The target was the sulfate transporter/antisigma-factor antagonist STAS from Sphaerotilaceae, possibly a single domain of it: MLSLPERLTHVETPPTLRSLFAEMDALPAGTSVVIDGHQLGRFDSSALGLLLSCRRHAQTHGRGFSTQALPQRLVRLASLYGLSGCI

The starting binder was an antibody Fv: VH: QVQLVQSGGEVKKPGASVKVSCKASGYIFLESQDSWVRQAPGQGLEWMGWIIPLFGVSKYAQKVQGRVSMTIDTHTSTANMELRSLRSDDTAVYYCAKLIVRETGGDFEPYMDVWGQGTTVTVSS VL: DVVMTQSPLSLPVTLGQPASISCRSSQSLLDSNGGTHLSWFQQRPGQSPRRLIYKVSNRASGVPDRFSGSGSGTDFTLKISRVEAEDVGVYYCMQDLQGLGTFGGGTKVEIK

In silico complex, binder last:
Amino acid sequence: MLSLPERLTHVETPPTLRSLFAEMDALPAGTSVVIDGHQLGRFDSSALGLLLSCRRHAQTHGRGFSTQALPQRLVRLASLYGLSGCI
Amino acid sequence: QVQLVQSGGEVKKPGASVKVSCKASGYIFLESQDSWVRQAPGQGLEWMGWIIPLFGVSKYAQKVQGRVSMTIDTHTSTANMELRSLRSDDTAVYYCAKLIVRETGGDFEPYMDVWGQGTTVTVSS
Amino acid sequence: DVVMTQSPLSLPVTLGQPASISCRSSQSLLDSNGGTHLSWFQQRPGQSPRRLIYKVSNRASGVPDRFSGSGSGTDFTLKISRVEAEDVGVYYCMQDLQGLGTFGGGTKVEIK
């Protein structure tokens, strides 16, 4: 299980994404990726872009992908774009 | 206000390709969903697909999957839709639309849903 | 594939009277987070479409309050409380559950 930080705006997204990719690549072969958002408080739309990038990375490496405890505001943003099924 | 201006109408032969452009004017936001919808003569609306360039995602209708490409040139604020291997049943008016989402009062809501004027593509032998 | 069925196909109305348009989907449009993915669009003669309603009942910006949407699950309704001349055109429901858009066949509203 990988955790999102409390702050995830366009400023934090590039280094956070690199860190998450490194954590994902360190998982045992065949392990599904689960991104936990319970700490996430401050974010802009780039947080959704980060999650979708993580999903692509997991899929490219043959891993399952899911999220948990995302802020409702982020879930609604995905819904507005028709992306609810991707997170 | 944002306006979408599309490229002019085109006449094409079957098997050719067409590229329809959609230029946005006014204040432009990268956090948009750019959709393409077409309407054959006397028919209803048909969704073709969308792209959200900021998120690196796209989705195409199965009927056109493999024949369509949707791109954004952020330098010129222009969305492009290319449809290849044209058939006579691709004759339609092609619309671009831009959905812009913004945070209002602590939540995300649609801010603008803007449509271009349409581009007539005629595919005939 | 989700099939969207509108009725009626043609709706002649008298100015100032209410109008009601139905849309039925072949499967529920409710997502796992409680959102229902149903929009209504209007296309006036010779014009581009515009969105009137999103998420069943929310009016898009600039849409008059005489337009209202309702419904749940698979059955949805667009109502115009008092039809005006500018309301002539074709109305489409659309679902985009899972990001895959599908329009209904349209309902033509015209003045008697």
């Amino acid at each position: 299980m990988l955790s999102l930080p409390e702050r995830l705006t366009h400023v934090e997204t590039p280094p956070t994404l690199r860190s998450l990719f490194a954590e994902m690549d360190a998982l045992p072969a065949g392990t599904s990726v689960v991104i936990d958002g319970h700490q996430l408080g401050r974010f802009d739309s780039s947080a959704l872009g980060l999650l979708l990038s993580c999903r692509r990375h997991a899929q490219t490496h043959g891993r399952g992908f899911s999220t948990q405890a995302l802020p409702q505001r982020l879930v609604r943003l995905a819904s507005l774009y028709g992306l609810s099924g991707c997170i | 206000q944002v306006q979408l201006v599309q490229s002019g109408g085109e006449v094409k032969k079957p098997g050719a390709s067409v590229k329809v452009s959609c230029k946005a004017s006014g204040y432009i936001f990268l956090e948009s969903q750019d959709s393409w919808v077409r309407q054959a003569p006397g028919q209803g609306l048909e969704w073709m697909g969308w792209i959200i360039p900021l998120f690196g995602v796209s989705k195409y209708a199965q009927k056109v999957q493999g024949r369509v490409s949707m791109t954004i040139d952020t330098h010129t604020s222009t969305a492009n839709m290319e449809l290849r291997s044209l058939r006579s049943d691709d004759t339609a008016v092609y619309y671009c639309a831009k959905l812009i989402v913004r945070e209002t009062g602590g939540d995300f809501e649609p801010y603008m849903d803007v449509w271009g004027q349409g581009t007539t593509v005629t595919v005939s032998s | 594939d989700v099939v969207m069925t509108q009725s009626p196909l043609s709706l002649p109305v008298t100015l100032g009277q209410p109008a009601s348009i139905s849309c039925r989907s072949s499967q529920s449009l409710l997502d796992s987070n409680g959102g229902t993915h149903l929009s209504w669009f209007q296309q006036r003669p010779g014009q581009s479409p515009r969105r009137l309603i999103y998420k069943v009942s929310n009016r898009a910006s600039g849409v008059p309050d005489r337009f209202s949407g309702s419904g749940s699950g698979t059955d949805f309704t667009l109502k115009i409380s008092r039809v005006e001349a500018e309301d002539v055109g074709v109305y489409y429901c659309m679902q985009d559950l899972q990001g895959l858009g599908t329009f209904g066949g349209g309902t033509k509203v015209e003045i008697k």

The site was largely helical. The heavy chain met a hydrophobic surface that included target Leu48, Leu52, Leu77, Leu80 and Tyr81, and formed salt bridges with target Arg73 and Arg76. The light chain lay against target Val75, Ser79 and Ser84.

All structures and effects here came from computation, not experiment. Numbering is sequential along each chain, without an antibody scheme. Each mutant was built on and compared with the template, the best design up to that point.

## Mutant 1: heavy-chain 101

Heavy-chain valine 101, which rested on target Leu80 and Tyr81 from CDR-H3, was changed to isoleucine. The prediction: probably a better binder. Isoleucine touched the same two residues, so its extra carbon may have filled the space between them more completely. This mutant became the template.

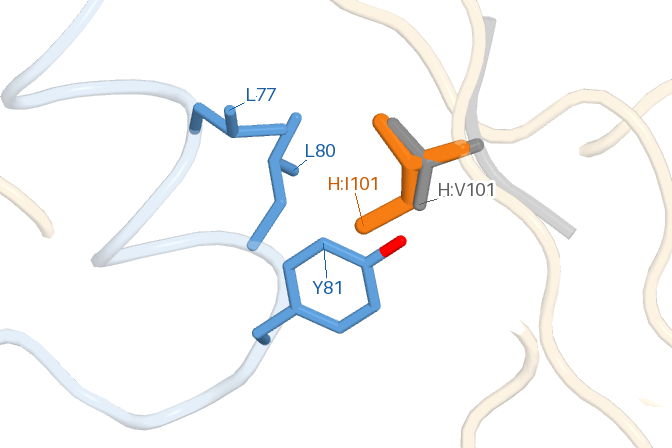
Heavy-chain valine 101 to isoleucine, with the old side chain gray, the new one orange, and target Leu77, Leu80 and Tyr81 blue. Dashes in these pictures mark polar contacts in a single prediction; a bond that most other predictions lack is treated as absent in the text.

## Mutant 2: heavy-chain 31

Heavy-chain glutamate 31 in CDR-H1, whose backbone hydrogen-bonded to target Tyr81, was changed to methionine. This left the binder predicted to bind far less tightly, and it was dropped. The mutant could not be placed reliably on the target, so no contacts explained the loss. The carboxylate, which reached target Ser45 in the starting design, may have mattered.

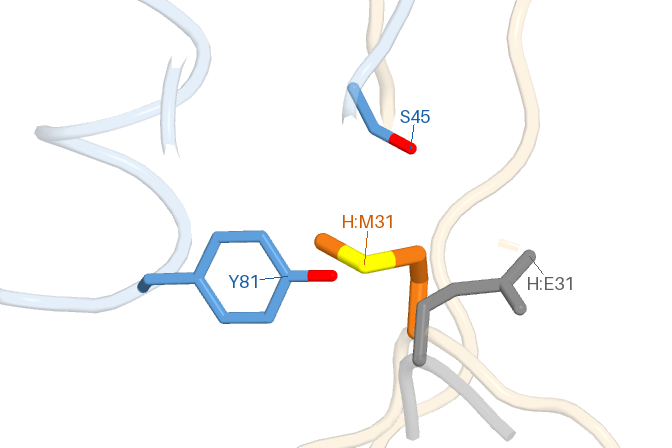
Heavy-chain glutamate 31 to methionine, with target Ser45 and Tyr81.

## Mutant 3: heavy-chain 52 and 108

Heavy-chain isoleucine 52 to valine came with heavy-chain phenylalanine 108 to glutamate. The isoleucine, in CDR-H2, had touched target Tyr81, and the phenylalanine, in CDR-H3, target Phe43, Arg73 and Leu77. The computed outcome was a large loss of binding, and neither was kept.

Valine still met Tyr81. Glutamate formed a salt bridge with Arg73 and retained Leu77 but lost Phe43, while hydrogen bonds to target Arg56 and Ser84 disappeared elsewhere. A charge pair may have been poor compensation for aromatic packing, though valine could also have contributed.

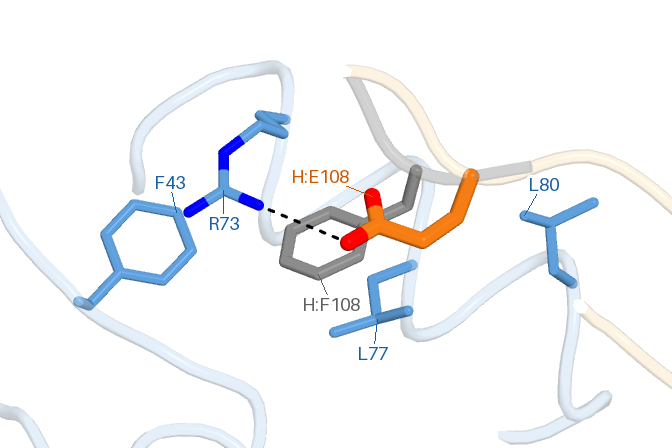
Heavy-chain phenylalanine 108 to glutamate, with target Phe43, Arg73, Leu77 and Leu80.

## Mutant 4: light-chain 35 and 60

Light-chain glycine 35 to isoleucine (CDR-L1) and alanine 60 to serine (CDR-L2) altered residues with no lasting target contact. Compared with the template, the mutant showed a gain in predicted affinity, and both were carried forward.

Isoleucine brushed target Arg76 and Ser79, while the new serine stayed clear. Heavy-chain packing on target Leu83 and Arg76 increased, although light-chain Lys55 lost its hydrogen bond to Ser79. The interface may have settled more snugly, but neither substitution was tested alone.

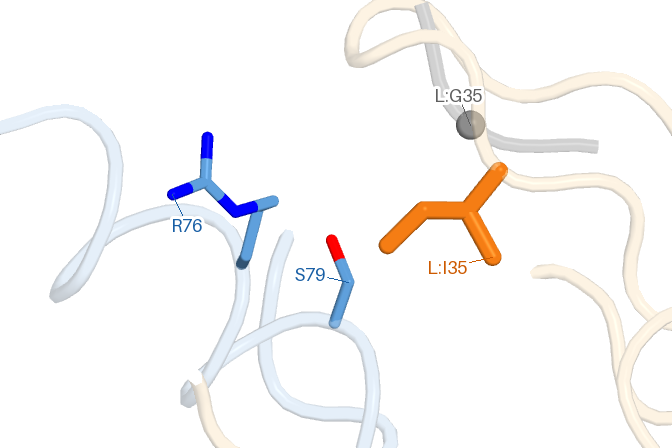
Light-chain glycine 35 to isoleucine, with target Arg76 and Ser79.

## Mutant 5: heavy-chain 32

Heavy-chain serine 32 in CDR-H1, which grazed target Tyr81, became methionine. With this change, the binder was expected to grip far more loosely, so serine stayed. Methionine found no stable partner, and its neighbours, heavy-chain Glu31 and Gln33, lost their respective hydrogen bonds to target Ser45 and the Tyr81 backbone. The added bulk probably displaced the loop.

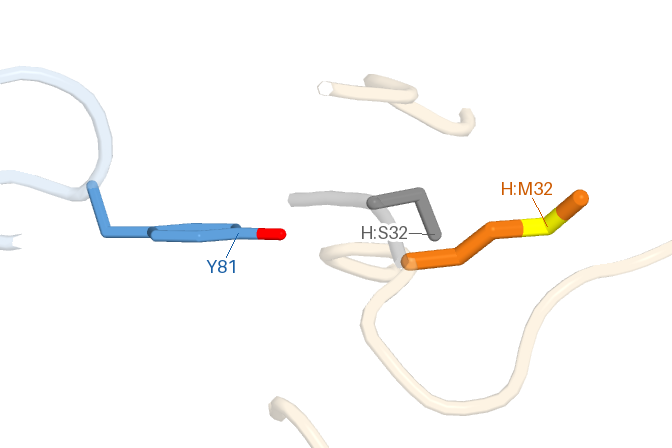
Heavy-chain serine 32 to methionine, with target Tyr81.

## Mutant 6: heavy-chain 33 and light-chain 35

Heavy-chain glutamine 33 to valine accompanied light-chain isoleucine 35 to tryptophan. The glutamine had hydrogen-bonded to the target Tyr81 backbone, and the isoleucine had skimmed target Arg76 and Ser79. The prediction: probably a neutral change, so the template stood. Valine packed against Tyr81, and tryptophan against target Ser79 and Leu80, perhaps offsetting the loss of the hydrogen bond and of heavy-chain Asp107's packing on Arg76.

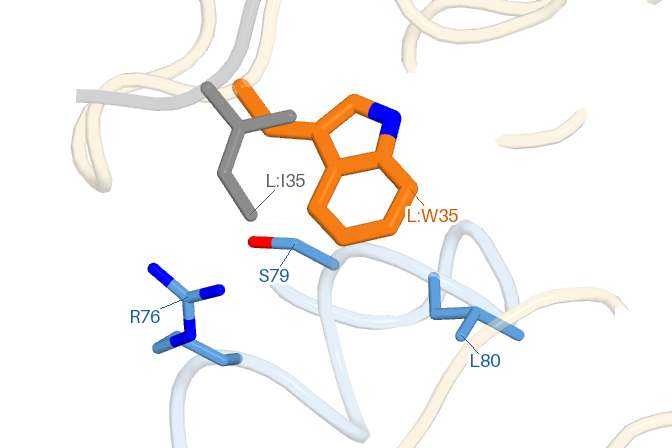
Light-chain isoleucine 35 to tryptophan, with target Arg76, Ser79 and Leu80.

## Mutant 7: heavy-chain 108

Heavy-chain phenylalanine 108, then lying against target Phe43 and Leu77, was changed to tyrosine. As modelled, this left binding about as tight, and it was not adopted. Tyrosine kept Leu77 but not Phe43, suggesting that the ring mattered more than that particular contact.

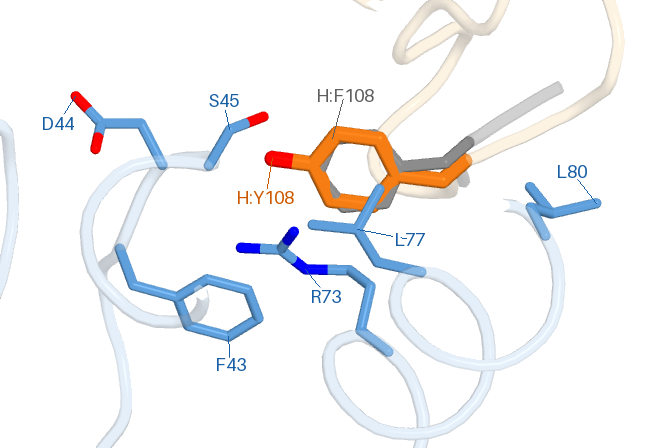
Heavy-chain phenylalanine 108 to tyrosine, with target Phe43, Arg73, Leu77 and Leu80.

## Mutant 8: light-chain 56

Light-chain valine 56 in CDR-L2, which had no persistent target contact, became alanine. The computed outcome was no real change in binding, and valine remained. Alanine did not engage the target either, which probably explained the tolerance.

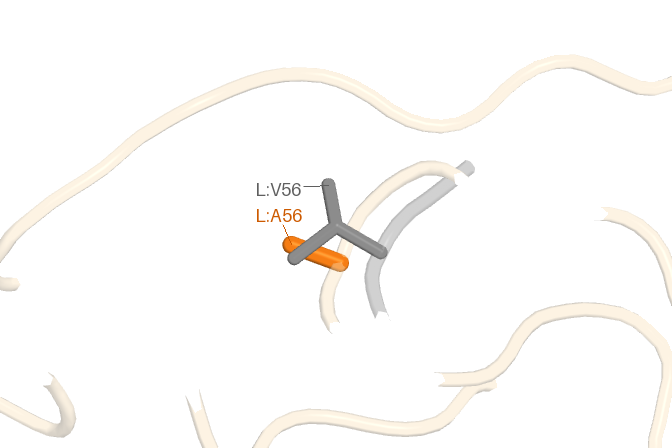
Light-chain valine 56 to alanine, with no target residue near enough to draw.

## Mutant 9: light-chain 31 and 33

In CDR-L1, light-chain aspartate 31 to glutamine was paired with asparagine 33 to serine. The aspartate had lightly touched target Ser79 and Ser84, and the asparagine had leaned on target Val75. Predicted affinity was about that of the template, which was retained.

Glutamine hydrogen-bonded to both target serines, while the new serine bonded to Ser79 and met target Arg76. Other contacts shifted, including a lost bond to target Arg73. Exposed hydrogen bonds compete with water, which may have limited their value.

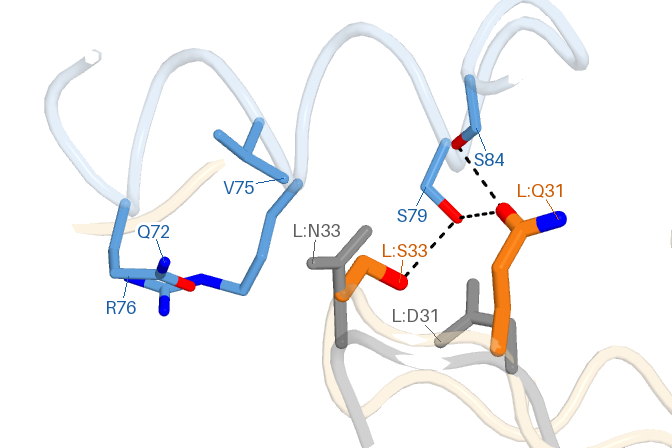
Light-chain aspartate 31 to glutamine and asparagine 33 to serine, with target Val75, Arg76, Ser79 and Ser84.

## Mutant 10: light-chain 33

Light-chain asparagine 33, resting on target Val75, was changed to tryptophan. The binder was then expected to grip about as tightly as the template, which stayed. Tryptophan covered target Val75, Ser84 and Ile87 and bonded to the Ser84 backbone, but heavy-chain Asp107 stopped packing on target Arg76. These effects may have cancelled.

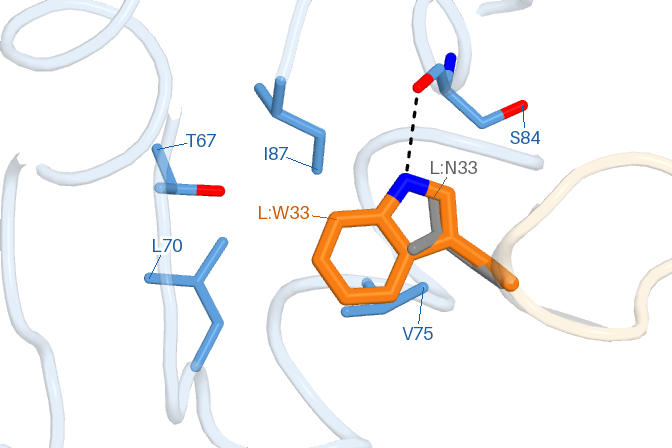
Light-chain asparagine 33 to tryptophan, with target Val75, Ser84 and Ile87 and the old binder overlaid on the new pose.

## Mutant 11: heavy-chain 55

Heavy-chain phenylalanine 55 in CDR-H2, which spanned target Leu48, Gly49, Leu52, Tyr81 and Leu83, became leucine. The prediction: probably neutral, so phenylalanine was kept. Leucine reached only Leu48 and Gly49, and some contacts elsewhere lapsed. New hydrogen bonds from heavy-chain Glu31 to target Ser45 and Tyr81 may have compensated.

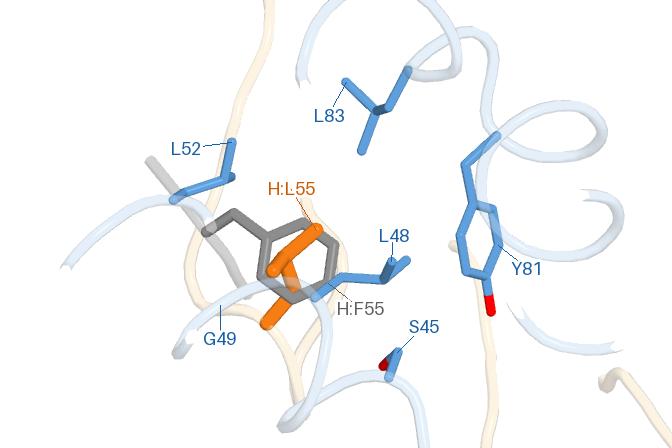
Heavy-chain phenylalanine 55 to leucine, with target Leu48, Gly49, Leu52, Tyr81 and Leu83.

## Mutant 12: light-chain 31 and 99

Light-chain aspartate 31 to asparagine came with light-chain glycine 99 to glutamate in CDR-L3. The aspartate had grazed target Ser79 and Ser84, and the glycine target Gly82. The pair left the modelled binding less tight and was discarded.

Asparagine brushed only Ser84, glutamate met target Cys86, and heavy-chain Phe55 lost target Leu83. A charged side chain may have fitted poorly where glycine had been, though the substitutions were not separated.

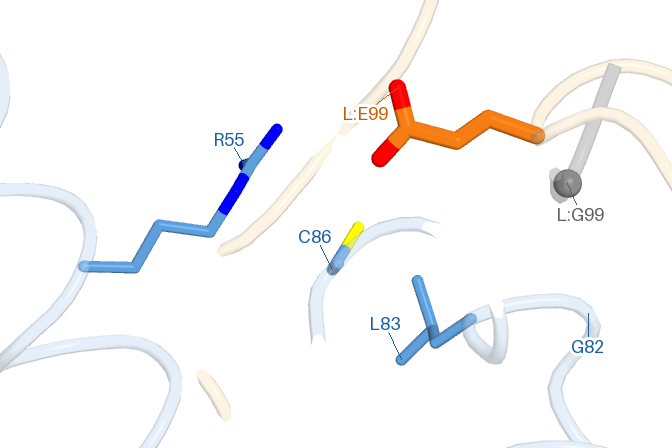
Light-chain glycine 99 to glutamate, with target Arg55, Gly82, Leu83 and Cys86 and the old binder overlaid on the new pose.

## Mutant 13: heavy-chain 52

Heavy-chain isoleucine 52, seated on target Tyr81 and Leu83, was changed to leucine. The outcome was a predicted loss of binding, so isoleucine stayed. Leucine kept both partners, and contacts elsewhere were both gained and lost, leaving no clear explanation. Isoleucine's shape may simply have fitted better.

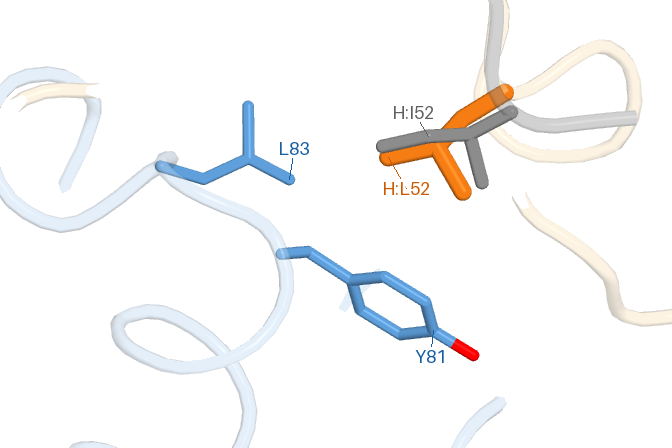
Heavy-chain isoleucine 52 to leucine, with target Tyr81 and Leu83.

## Mutant 14: heavy-chain 106 and 108

In CDR-H3, heavy-chain glycine 106 to aspartate joined phenylalanine 108 to lysine. The glycine backbone had bonded to target Arg73, and the ring had touched target Phe43 and Leu77. Against the template, the mutant showed a large loss of computed affinity and was dropped. Neither new residue held on to the target. Lysine may have been repelled by the target's arginines, and replacing glycine may have strained the loop.

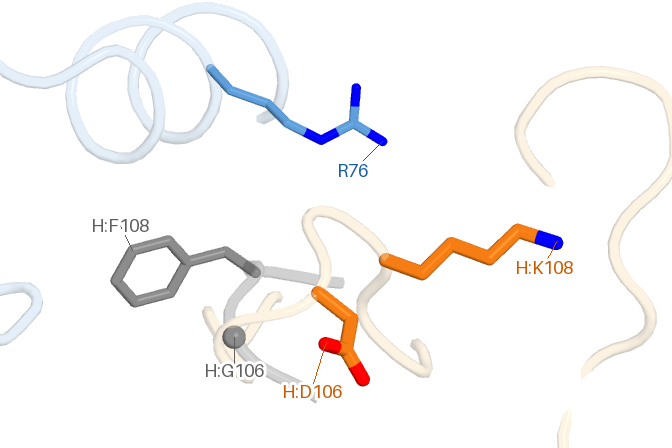
Heavy-chain glycine 106 to aspartate and phenylalanine 108 to lysine, with target Arg76 and the old binder overlaid on the new pose.

## Mutant 15: heavy-chain 108 and light-chain 33

Heavy-chain phenylalanine 108 to tyrosine was combined with light-chain asparagine 33 to alanine. The phenylalanine had contacted target Phe43 and Leu77, and the asparagine target Val75. Once both were made, the binder was expected to grip more tightly, and both were kept.

Tyrosine packed against target Arg73 and Leu77. Alanine retained Val75 while its backbone bonded to target Gln72, and light-chain Ile35 gained target Leu80. Since tyrosine alone had been neutral, the gain probably came from alanine or the combination, perhaps by letting CDR-L1 sit closer.

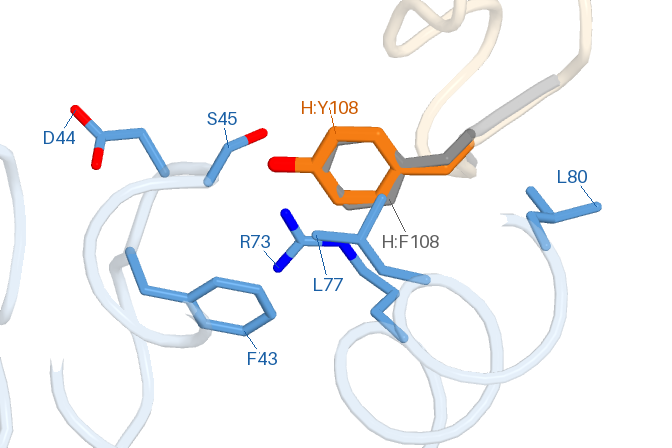
Heavy-chain phenylalanine 108 to tyrosine, with target Phe43, Arg73, Leu77 and Leu80.

## What the predictions favored

Mutant 15 was the best design, with a confidently modelled interface and far better predicted binding than the start. It carried heavy-chain Ile101 and Tyr108 and light-chain Ala33, Ile35 and Ser60.

Its sequence was: VH: QVQLVQSGGEVKKPGASVKVSCKASGYIFLESQDSWVRQAPGQGLEWMGWIIPLFGVSKYAQKVQGRVSMTIDTHTSTANMELRSLRSDDTAVYYCAKLIIRETGGDYEPYMDVWGQGTTVTVSS VL: DVVMTQSPLSLPVTLGQPASISCRSSQSLLDSAGITHLSWFQQRPGQSPRRLIYKVSNRSSGVPDRFSGSGSGTDFTLKISRVEAEDVGVYYCMQDLQGLGTFGGGTKVEIK

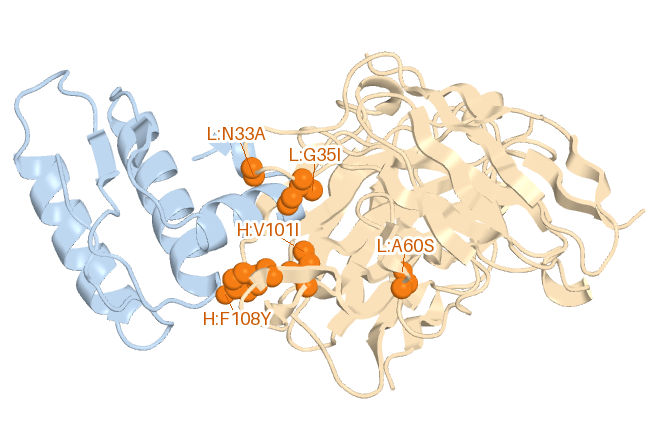
The final complex, with the target pale blue, the binder pale orange and the substituted side chains as orange spheres.

The predictions favored hydrophobic cover for target Leu80, Tyr81 and Leu83, with isoleucine at heavy-chain 52 and 101. Heavy-chain 55 accepted phenylalanine or leucine, and heavy-chain 108 did best with an aromatic ring against target Leu77. Around this core, heavy-chain Glu31 and Gln33 supplied hydrogen bonds, while heavy-chain Glu103, Asp107 and Glu109 paired with target Arg73 or Arg76, although these three were never varied. The favored light chain had a small residue at 33 and a hydrophobic one at 35.

The predictions argued against methionine at heavy-chain 31 or 32 and leucine at heavy-chain 52. Less certainly, because the evidence came from paired substitutions, they also disfavored charge at heavy-chain 108 and acidic replacements for the glycines at heavy-chain 106 and light-chain 99.